# Mutations in a minibinder against a DUF1805 domain-containing protein

The target was a DUF1805 domain-containing protein.

Target sequence: MVVYVSLSIIVVKLIKQEGKKFFGIKVDLGNAPLLIIKGESGYVMCGYLNINVAEKLGDIAAMVRGVKTIDEILDKEIYAVTSKAKELGIREGMKVHEILKLL

Starting binder: MKKLSKEEMREFLEIFLPTIKLILKLAKEDGKDTEKLKSKFKEFFDELSKNFSYKELMEEFREAFDEILKS

Predicted structure:
């Protein structure tokens, strides 16, 4: 299921993988878009957002870069993770689709 | 935009609101100005209300949405 709103330049997508649901959202901010995929327990985000904030909050989070669409996130390598994400086995160098089930 | 059933729209709103709340929290804690983000989320919510004939459903989520934007 995919929901678009052309006037606000927000793209949303419901992602179903291995019996779990994930919510992707892209917000066009003019320069670089804000991008995030949120699961039930954690999330993956683009560099617009700050991993150090996610760490401070105690969240299960990981970072990717160089993405322009929600779908591109799935094939990108994670370059930063929070301590809580490491506890689950999420590590730098893994591709998002490999660890999506842990979010 | 595909036509959503009332049940599909409810499912979407139940996921959308917590997600934008997280985004705004992360941005605010990073010291970013969140007014542009809030403006875009408000436009999106208002457009959903206009394009779908689920007025009562949209009103159910309106208070929660407005509270998220106030933070």
């Amino acid at each position: 299921m995919v929901v678009y709103v052309s006037l606000s330049i927000i793209v949303v997508k419901l992602i179903k993988q291995e019996g779990k649901k994930f919510f992707g959202i892209k917000v066009d901010l003019g320069n670089a878009p804000l991008l995030i995929i949120k699961g039930e327990s954690g999330y993956v985000m683009c560099g617009y957002l700050n991993i150090n904030v996610a760490e401070k909050l105690g969240d299960i989070a990981a970072m990717v870069r160089g993405v322009k669409t929600i779908d591109e996130i799935l094939d990108k390598e994670i370059y930063a993770v929070t301590s809580k994400a490491k506890e689950l086995g999420i590590r730098e160098g893994m591709k998002v689709h490999e660890i999506l089930k842990l979010l | 935009m595909k036509k959503l059933s009332k049940e599909e729209m409810r499912e979407f709103l139940e996921i959308f609101l917590p997600t934008i709340k997280l985004i705004l929290k992360l941005a605010k804690e990073d010291g970013k100005d969140t007014e542009k983000l809030k403006s875009k989320f408000k436009e999106f919510f208002d457009e959903l209300s206009k394009n779908f004939s689920y007025k009562e459903l949209m009103e159910e989520f309106r208070e929660a949405f407005d509270e998220i934007l106030k933070s």

All structures and binding changes described here were predicted by computer, not measured.

## L4K/E8T

The predicted hold on the target was neither tighter nor looser with L4K/E8T, so the starting binder was retained. Binder L4, in the N-terminal loop, had rested on target V3, and E8, in the first helix, on target M1. Neither replacement kept a steady contact, suggesting that this edge of the interface contributed little.

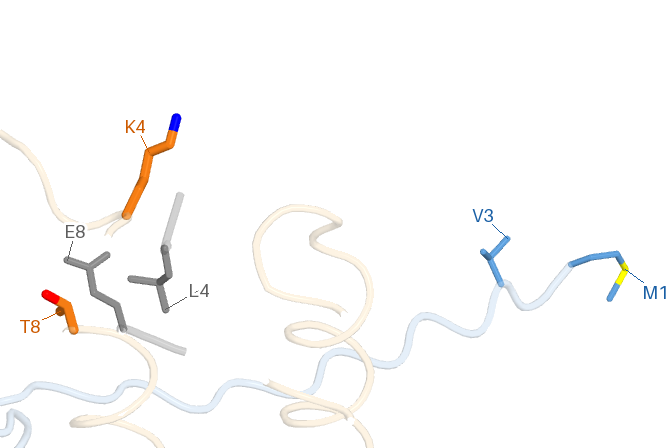
L4K/E8T near target M1 and V3, with old side chains in gray, new ones in orange and target residues in blue. Dashes in these pictures mark polar contacts in a single prediction; the discussion ignores those that don't recur across predictions.

## F16Y/L26P

Benchmarked against the starting binder, F16Y/L26P ranked far lower for predicted binding. Binder L26 had sat against target Y43, L49 and A54, whereas proline reached only L49 and L57. Proline also lacks a backbone NH and probably disturbed the first helix. Y16 kept its contact with target F23 and added I25, making it the less likely cause, although the mutations were not separated.

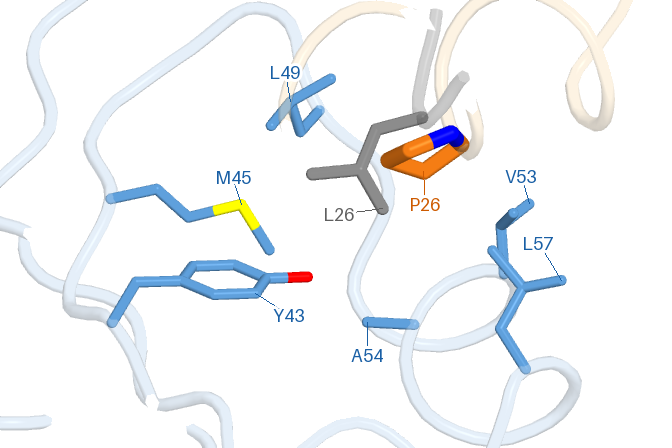
L26P with target Y43, L49, A54 and L57.

## E8M/E43R

In terms of predicted binding, E8M/E43R was on par with the starting binder. Methionine lay against target M1 as glutamate had, and position 43, in the second helix, only grazed target S8 after its charge was reversed. Neither acidic group appeared important.

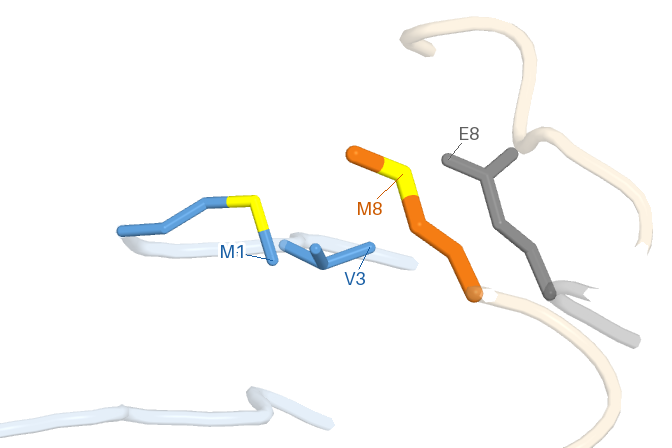
E8M beside target M1 and V3.

## E8D/L26R

Predicted binding held with E8D/L26R. Binder D8 still touched target M1. R26 gave up target Y43 and A54 but lay along L49 and L57 and formed a salt bridge with D59. Arginine's long aliphatic stem and new charge pairing may have offset the loss of leucine's packing.

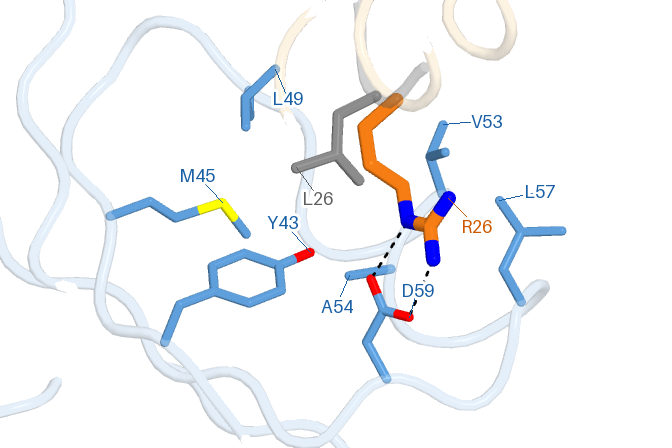
L26R with target Y43, L49, A54, L57 and D59.

## L22F/D30I

Versus the starting binder, L22F/D30I was predicted to be much the weaker binder. Binder D30 had hydrogen-bonded to target N50; isoleucine stayed against N50 and V53 and reached L49, but could not make that bond. F22 still met target K38 and Y43, while nearby binder T19, K25 and L26 lost contacts. The missing hydrogen bond, crowding by the ring, or both could have been responsible.

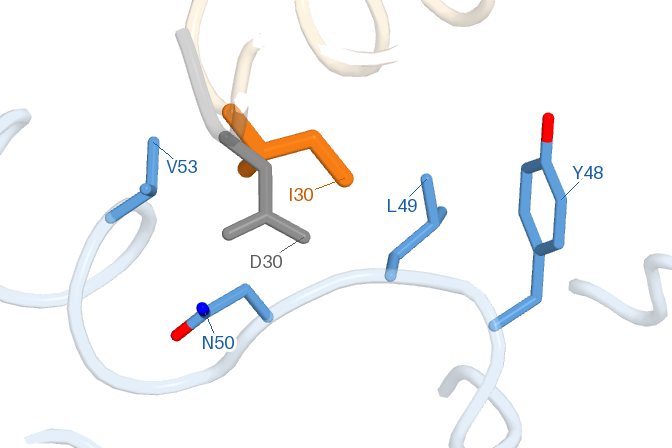
D30I near target L49, N50 and V53.

## L22V/F41L

The computed verdict on L22V/F41L was an equivalent binder. The smaller V22 still reached target K38 and Y43. In the second helix, binder F41 had covered target I10 and V27, whereas leucine only brushed I10 and I25. Binder L37 picked up the V27 contact, perhaps compensating.

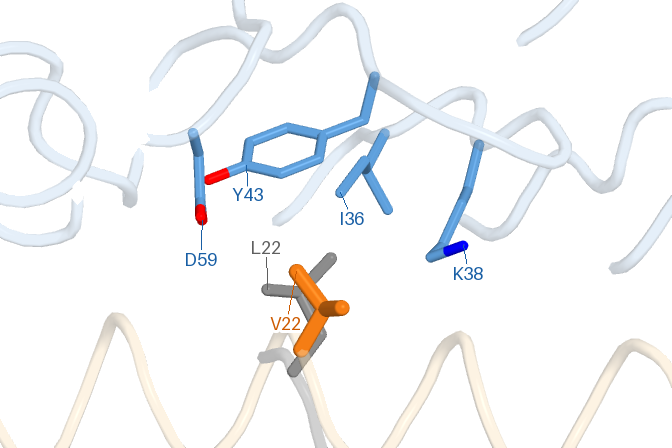
L22V beside target I36, K38 and Y43.

## L4M/E43D

With L4M/E43D, the modelled hold on the target became neither tighter nor looser. Methionine preserved the binder's nonpolar contact with target V3, and the shorter D43 lost only glancing contacts with target L7 and S8. Both positions again appeared permissive.

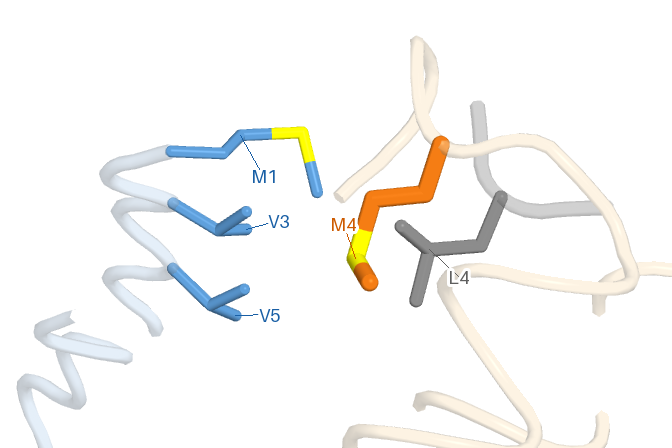
L4M near target M1, V3 and V5.

## L26I/L37F

Compared with the starting binder, L26I/L37F ranked lower for predicted binding. I26 kept target Y43 and L49 but exchanged A54 for V53. In the second helix, F37 kept target L34 and moved from L29 to V27, while binder F41 lost both I10 and V27. The new ring may have displaced its neighbor, although isoleucine's branching near the backbone could also have fitted poorly.

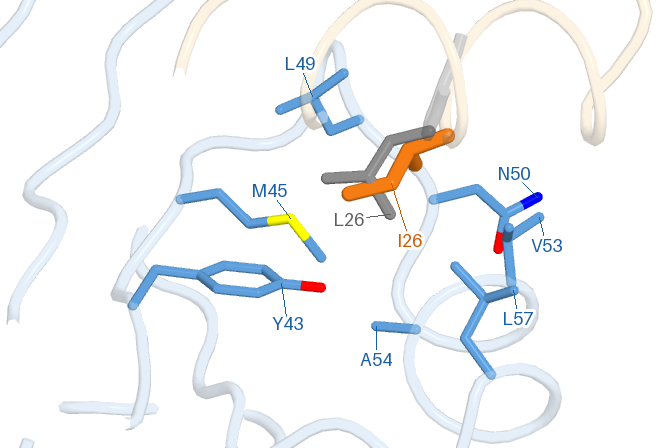
L26I with target Y43, L49, V53 and A54.

## E11D/K32A

E11D/K32A was predicted to be inferior to the starting binder in binding the target. The shorter D11 retained the salt bridge with target K21. Binder K32, in the loop between the first two helices, had lain against target Y48, and alanine made no steady contact. Leaving that ring uncovered was a plausible cost, though aspartate's shorter reach could have contributed.

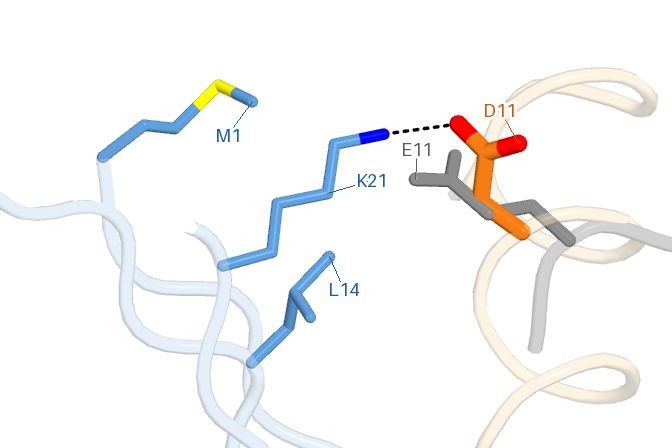
E11D near target L14 and K21.

## I15S/E47Q

Predicted binding improved with I15S/E47Q, which became the best design so far. Binder S15 still touched target F23, while Q47 only grazed L7 and S8, where glutamate had rested on L7. These contacts did not explain the gain. Elsewhere, binder E11 added a salt bridge with target K16 and F12 reached target V5, but each had also appeared in designs that did not improve.

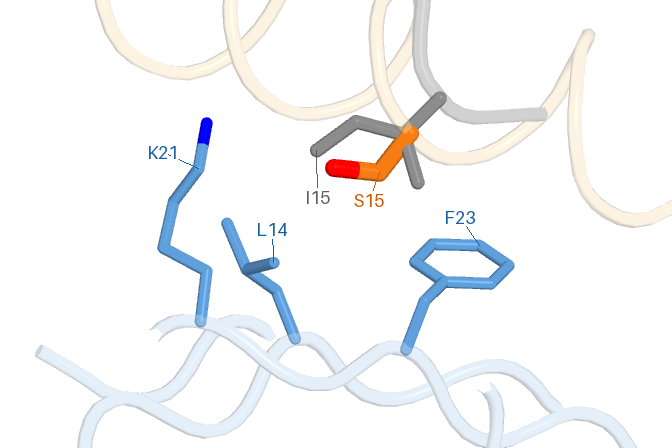
I15S beside target L14, K21 and F23.

## F16V/D30A

Versus the best design so far, F16V/D30A was predicted to be the weaker binder. V16 still contacted target F23, though with a smaller side chain. A30 lost the hydrogen bond to target N50 and scarcely reached V53. As with D30I, removing the aspartate accompanied a decline, which supported a role for that bond without isolating it.

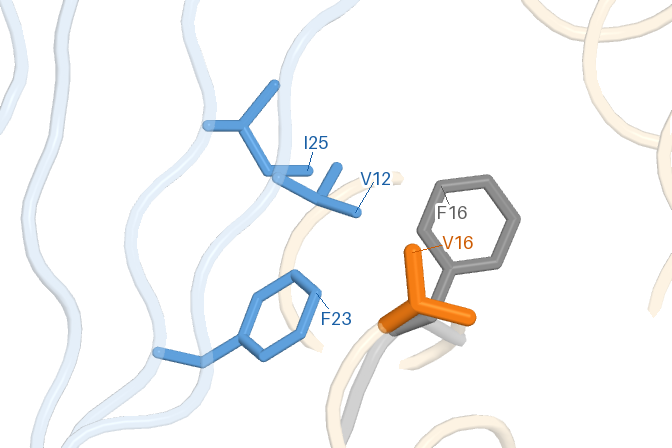
F16V with target V12, F23 and I25.

## E29L/L37V

The model rated E29L/L37V an equivalent binder to the best design so far. Leucine at binder position 29 kept the contacts with target V53 and L57 but gave up a salt bridge with K56. V37 retained target L29 while losing L34 and Y48. The salt bridge and leucine's full reach at position 37 both appeared dispensable in this combination.

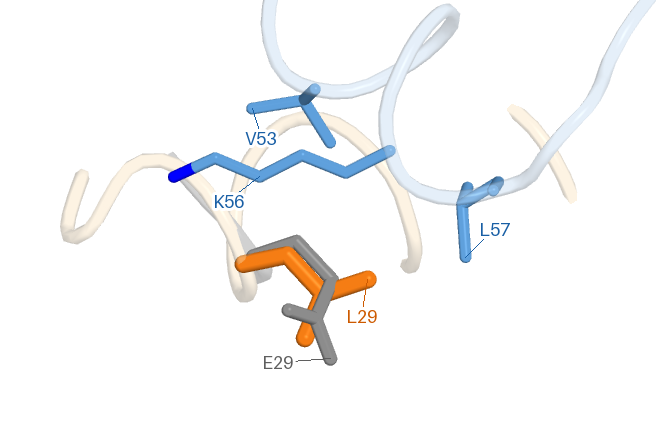
E29L beside target V53, K56 and L57.

## E11W/I23F

The predicted hold on the target loosened with E11W/I23F. Tryptophan spread over target M1, L14, I15, K16 and K21 but could not reproduce glutamate's salt bridges with the lysines. Binder F23 kept isoleucine's contacts with target I25, L34 and I36 and added L49. The broader contact did not pay off, possibly because charge pairing was lost or the ring crowded the hydrophobic center.

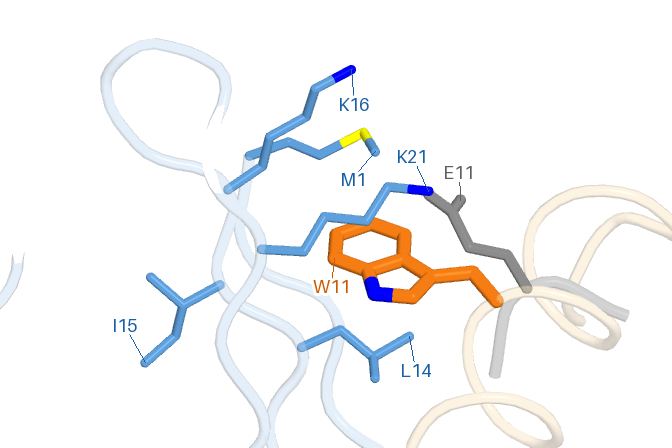
W11 of the E11W mutation with target M1, L14, I15, K16 and K21.

## E43Q/N51L

Benchmarked against the best design so far, E43Q/N51L ranked about equally for predicted binding. Binder Q43 made no steady contact, and loop position 51 only skimmed target L7 as either asparagine or leucine. The added hydrophobic group was probably too peripheral to matter.

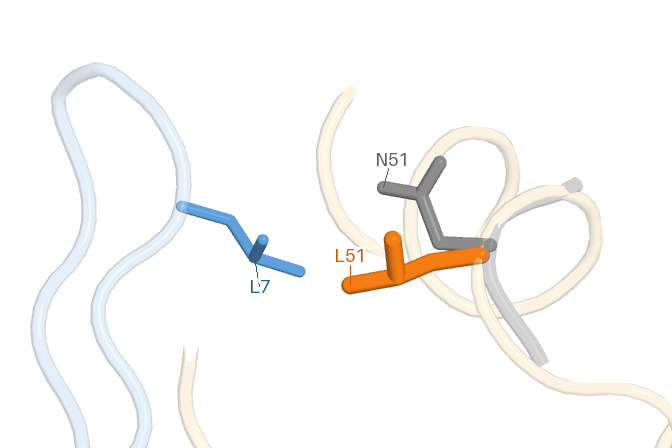
N51L near target L7.

## K40L/F52M

In predicted binding, K40L/F52M was superior to the best design so far and replaced it, carrying I15S/E47Q forward. In the second helix, binder K40 had touched target I9 and L29; leucine kept only I9. An uncharged side chain may have suited this nonpolar surface better. Loop position 52 had no steady target contact before or after, although an indirect effect could not be excluded.

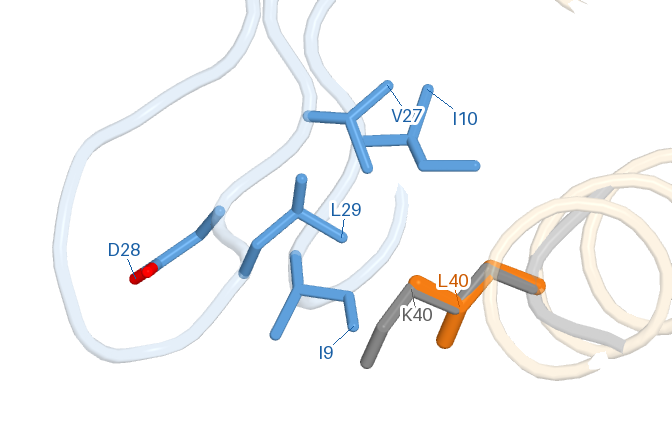
K40L with target I9, I10, V27 and L29.

## L37E/L40Q

Predicted binding worsened with L37E/L40Q. Binder E37 kept target L29 and hydrogen-bonded to Y48 but lost L34, while Q40 touched target I9 and I10. Both mutations placed polar groups against a largely hydrophobic surface, and the cost of shedding their water probably outweighed the new hydrogen bond.

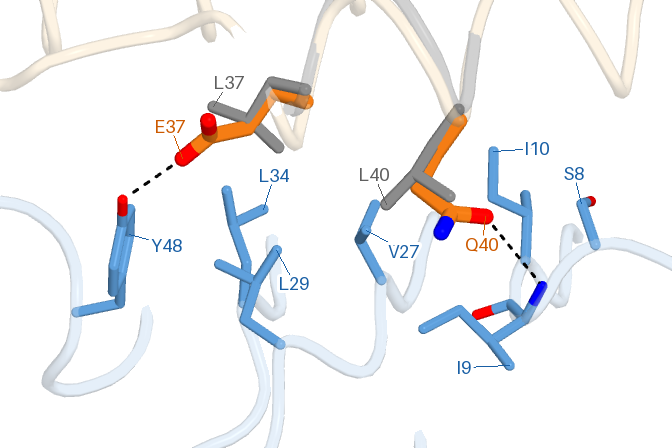
L37E/L40Q with target I9, I10, L29, L34 and Y48.

## L22V/K36R

Versus the best design so far, L22V/K36R was predicted to be an equally good binder. V22 lost target I36 but kept K38 and Y43. Binder R36 traded lysine's packing against target L29 for a hydrogen bond to that residue's backbone, with no evident net benefit.

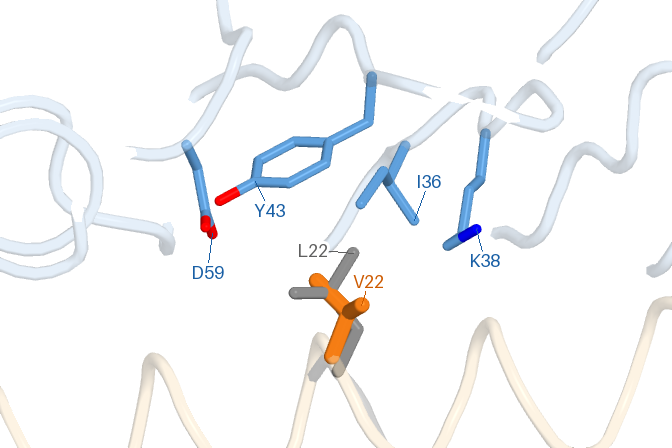
L22V near target I36, K38 and Y43.

## L22T/L37V

The computed verdict on L22T/L37V was again an equivalent binder. Like valine, T22 kept target K38 and Y43 and lost I36, suggesting that this site accepted a small polar group. V37 kept target L29 but not L34. Binder K32 gained a hydrogen bond to the backbone of target Y48, which may have offset the thinner packing.

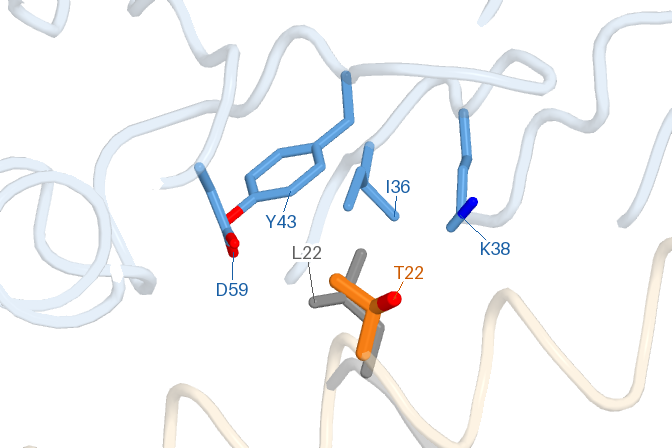
L22T near target I36, K38 and Y43.

## F16M/S71Q

The predicted hold on the target tightened with F16M/S71Q, and both mutations were kept. Binder M16 lay against target F23 as phenylalanine had, and neighboring T19 gained a contact with target I25. A long, flexible side chain may have let the helix settle better, but the same T19 contact had appeared in weaker designs, so the cause remained uncertain. The C-terminal position 71 had no steady target contact in either form.

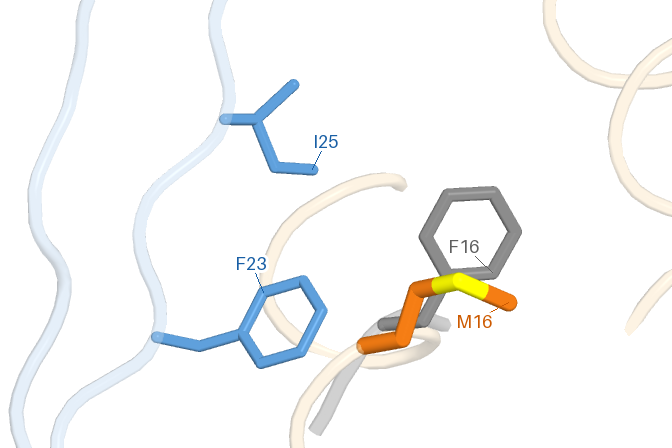
F16M beside target F23 and I25.

## Final design and what the predictions favor

The best design overall carried I15S/F16M/K40L/E47Q/F52M/S71Q. Its predicted binding was far better than that of the starting binder, and its interface was modelled with confidence.

Final binder: MKKLSKEEMREFLESMLPTIKLILKLAKEDGKDTEKLKSLFKEFFDQLSKNMSYKELMEEFREAFDEILKQ

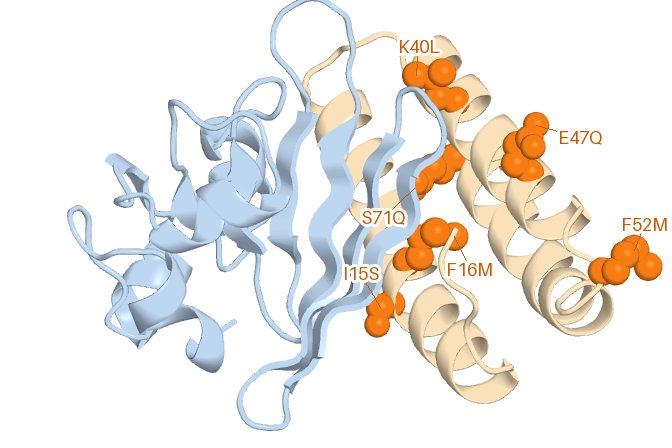
The final complex, with the target in pale blue, the binder in pale orange and side chains that differ from the start as orange spheres.

The predictions favor a hydrophobic face spread across two helices. On the binder's first helix, F12 and M16 meet target F23, I23 sits on target I25, L34 and I36, and L26 lies against target Y43, L49 and A54. On the second, L37 covers target V27, L29, L34 and Y48, while F41 and F44 flank target I10. Binder F12 and F44 were never varied, so their importance rests on contacts alone.

Around this face, the predictions favor keeping binder E11 for target K16 and K21, D30 for target N50, and K32 against target Y48. Serine at 15, methionine at 16, leucine at 40 and glutamine at 47 accompanied gains, although every mutation was tested in a pair. Position 22 accepts leucine, valine or threonine, position 37 leucine or valine, and position 26 leucine or an arginine that reaches target D59. Peripheral positions 4, 8, 43 and 51 appear tolerant.

The predictions disfavor proline or isoleucine at 26, aromatic rings at 11, 22, 23 or 37, polar groups at 37 and 40 together, and loss of the aspartate at 30. On this target, side chains of suitable size and polarity appear to matter more than extra contacts.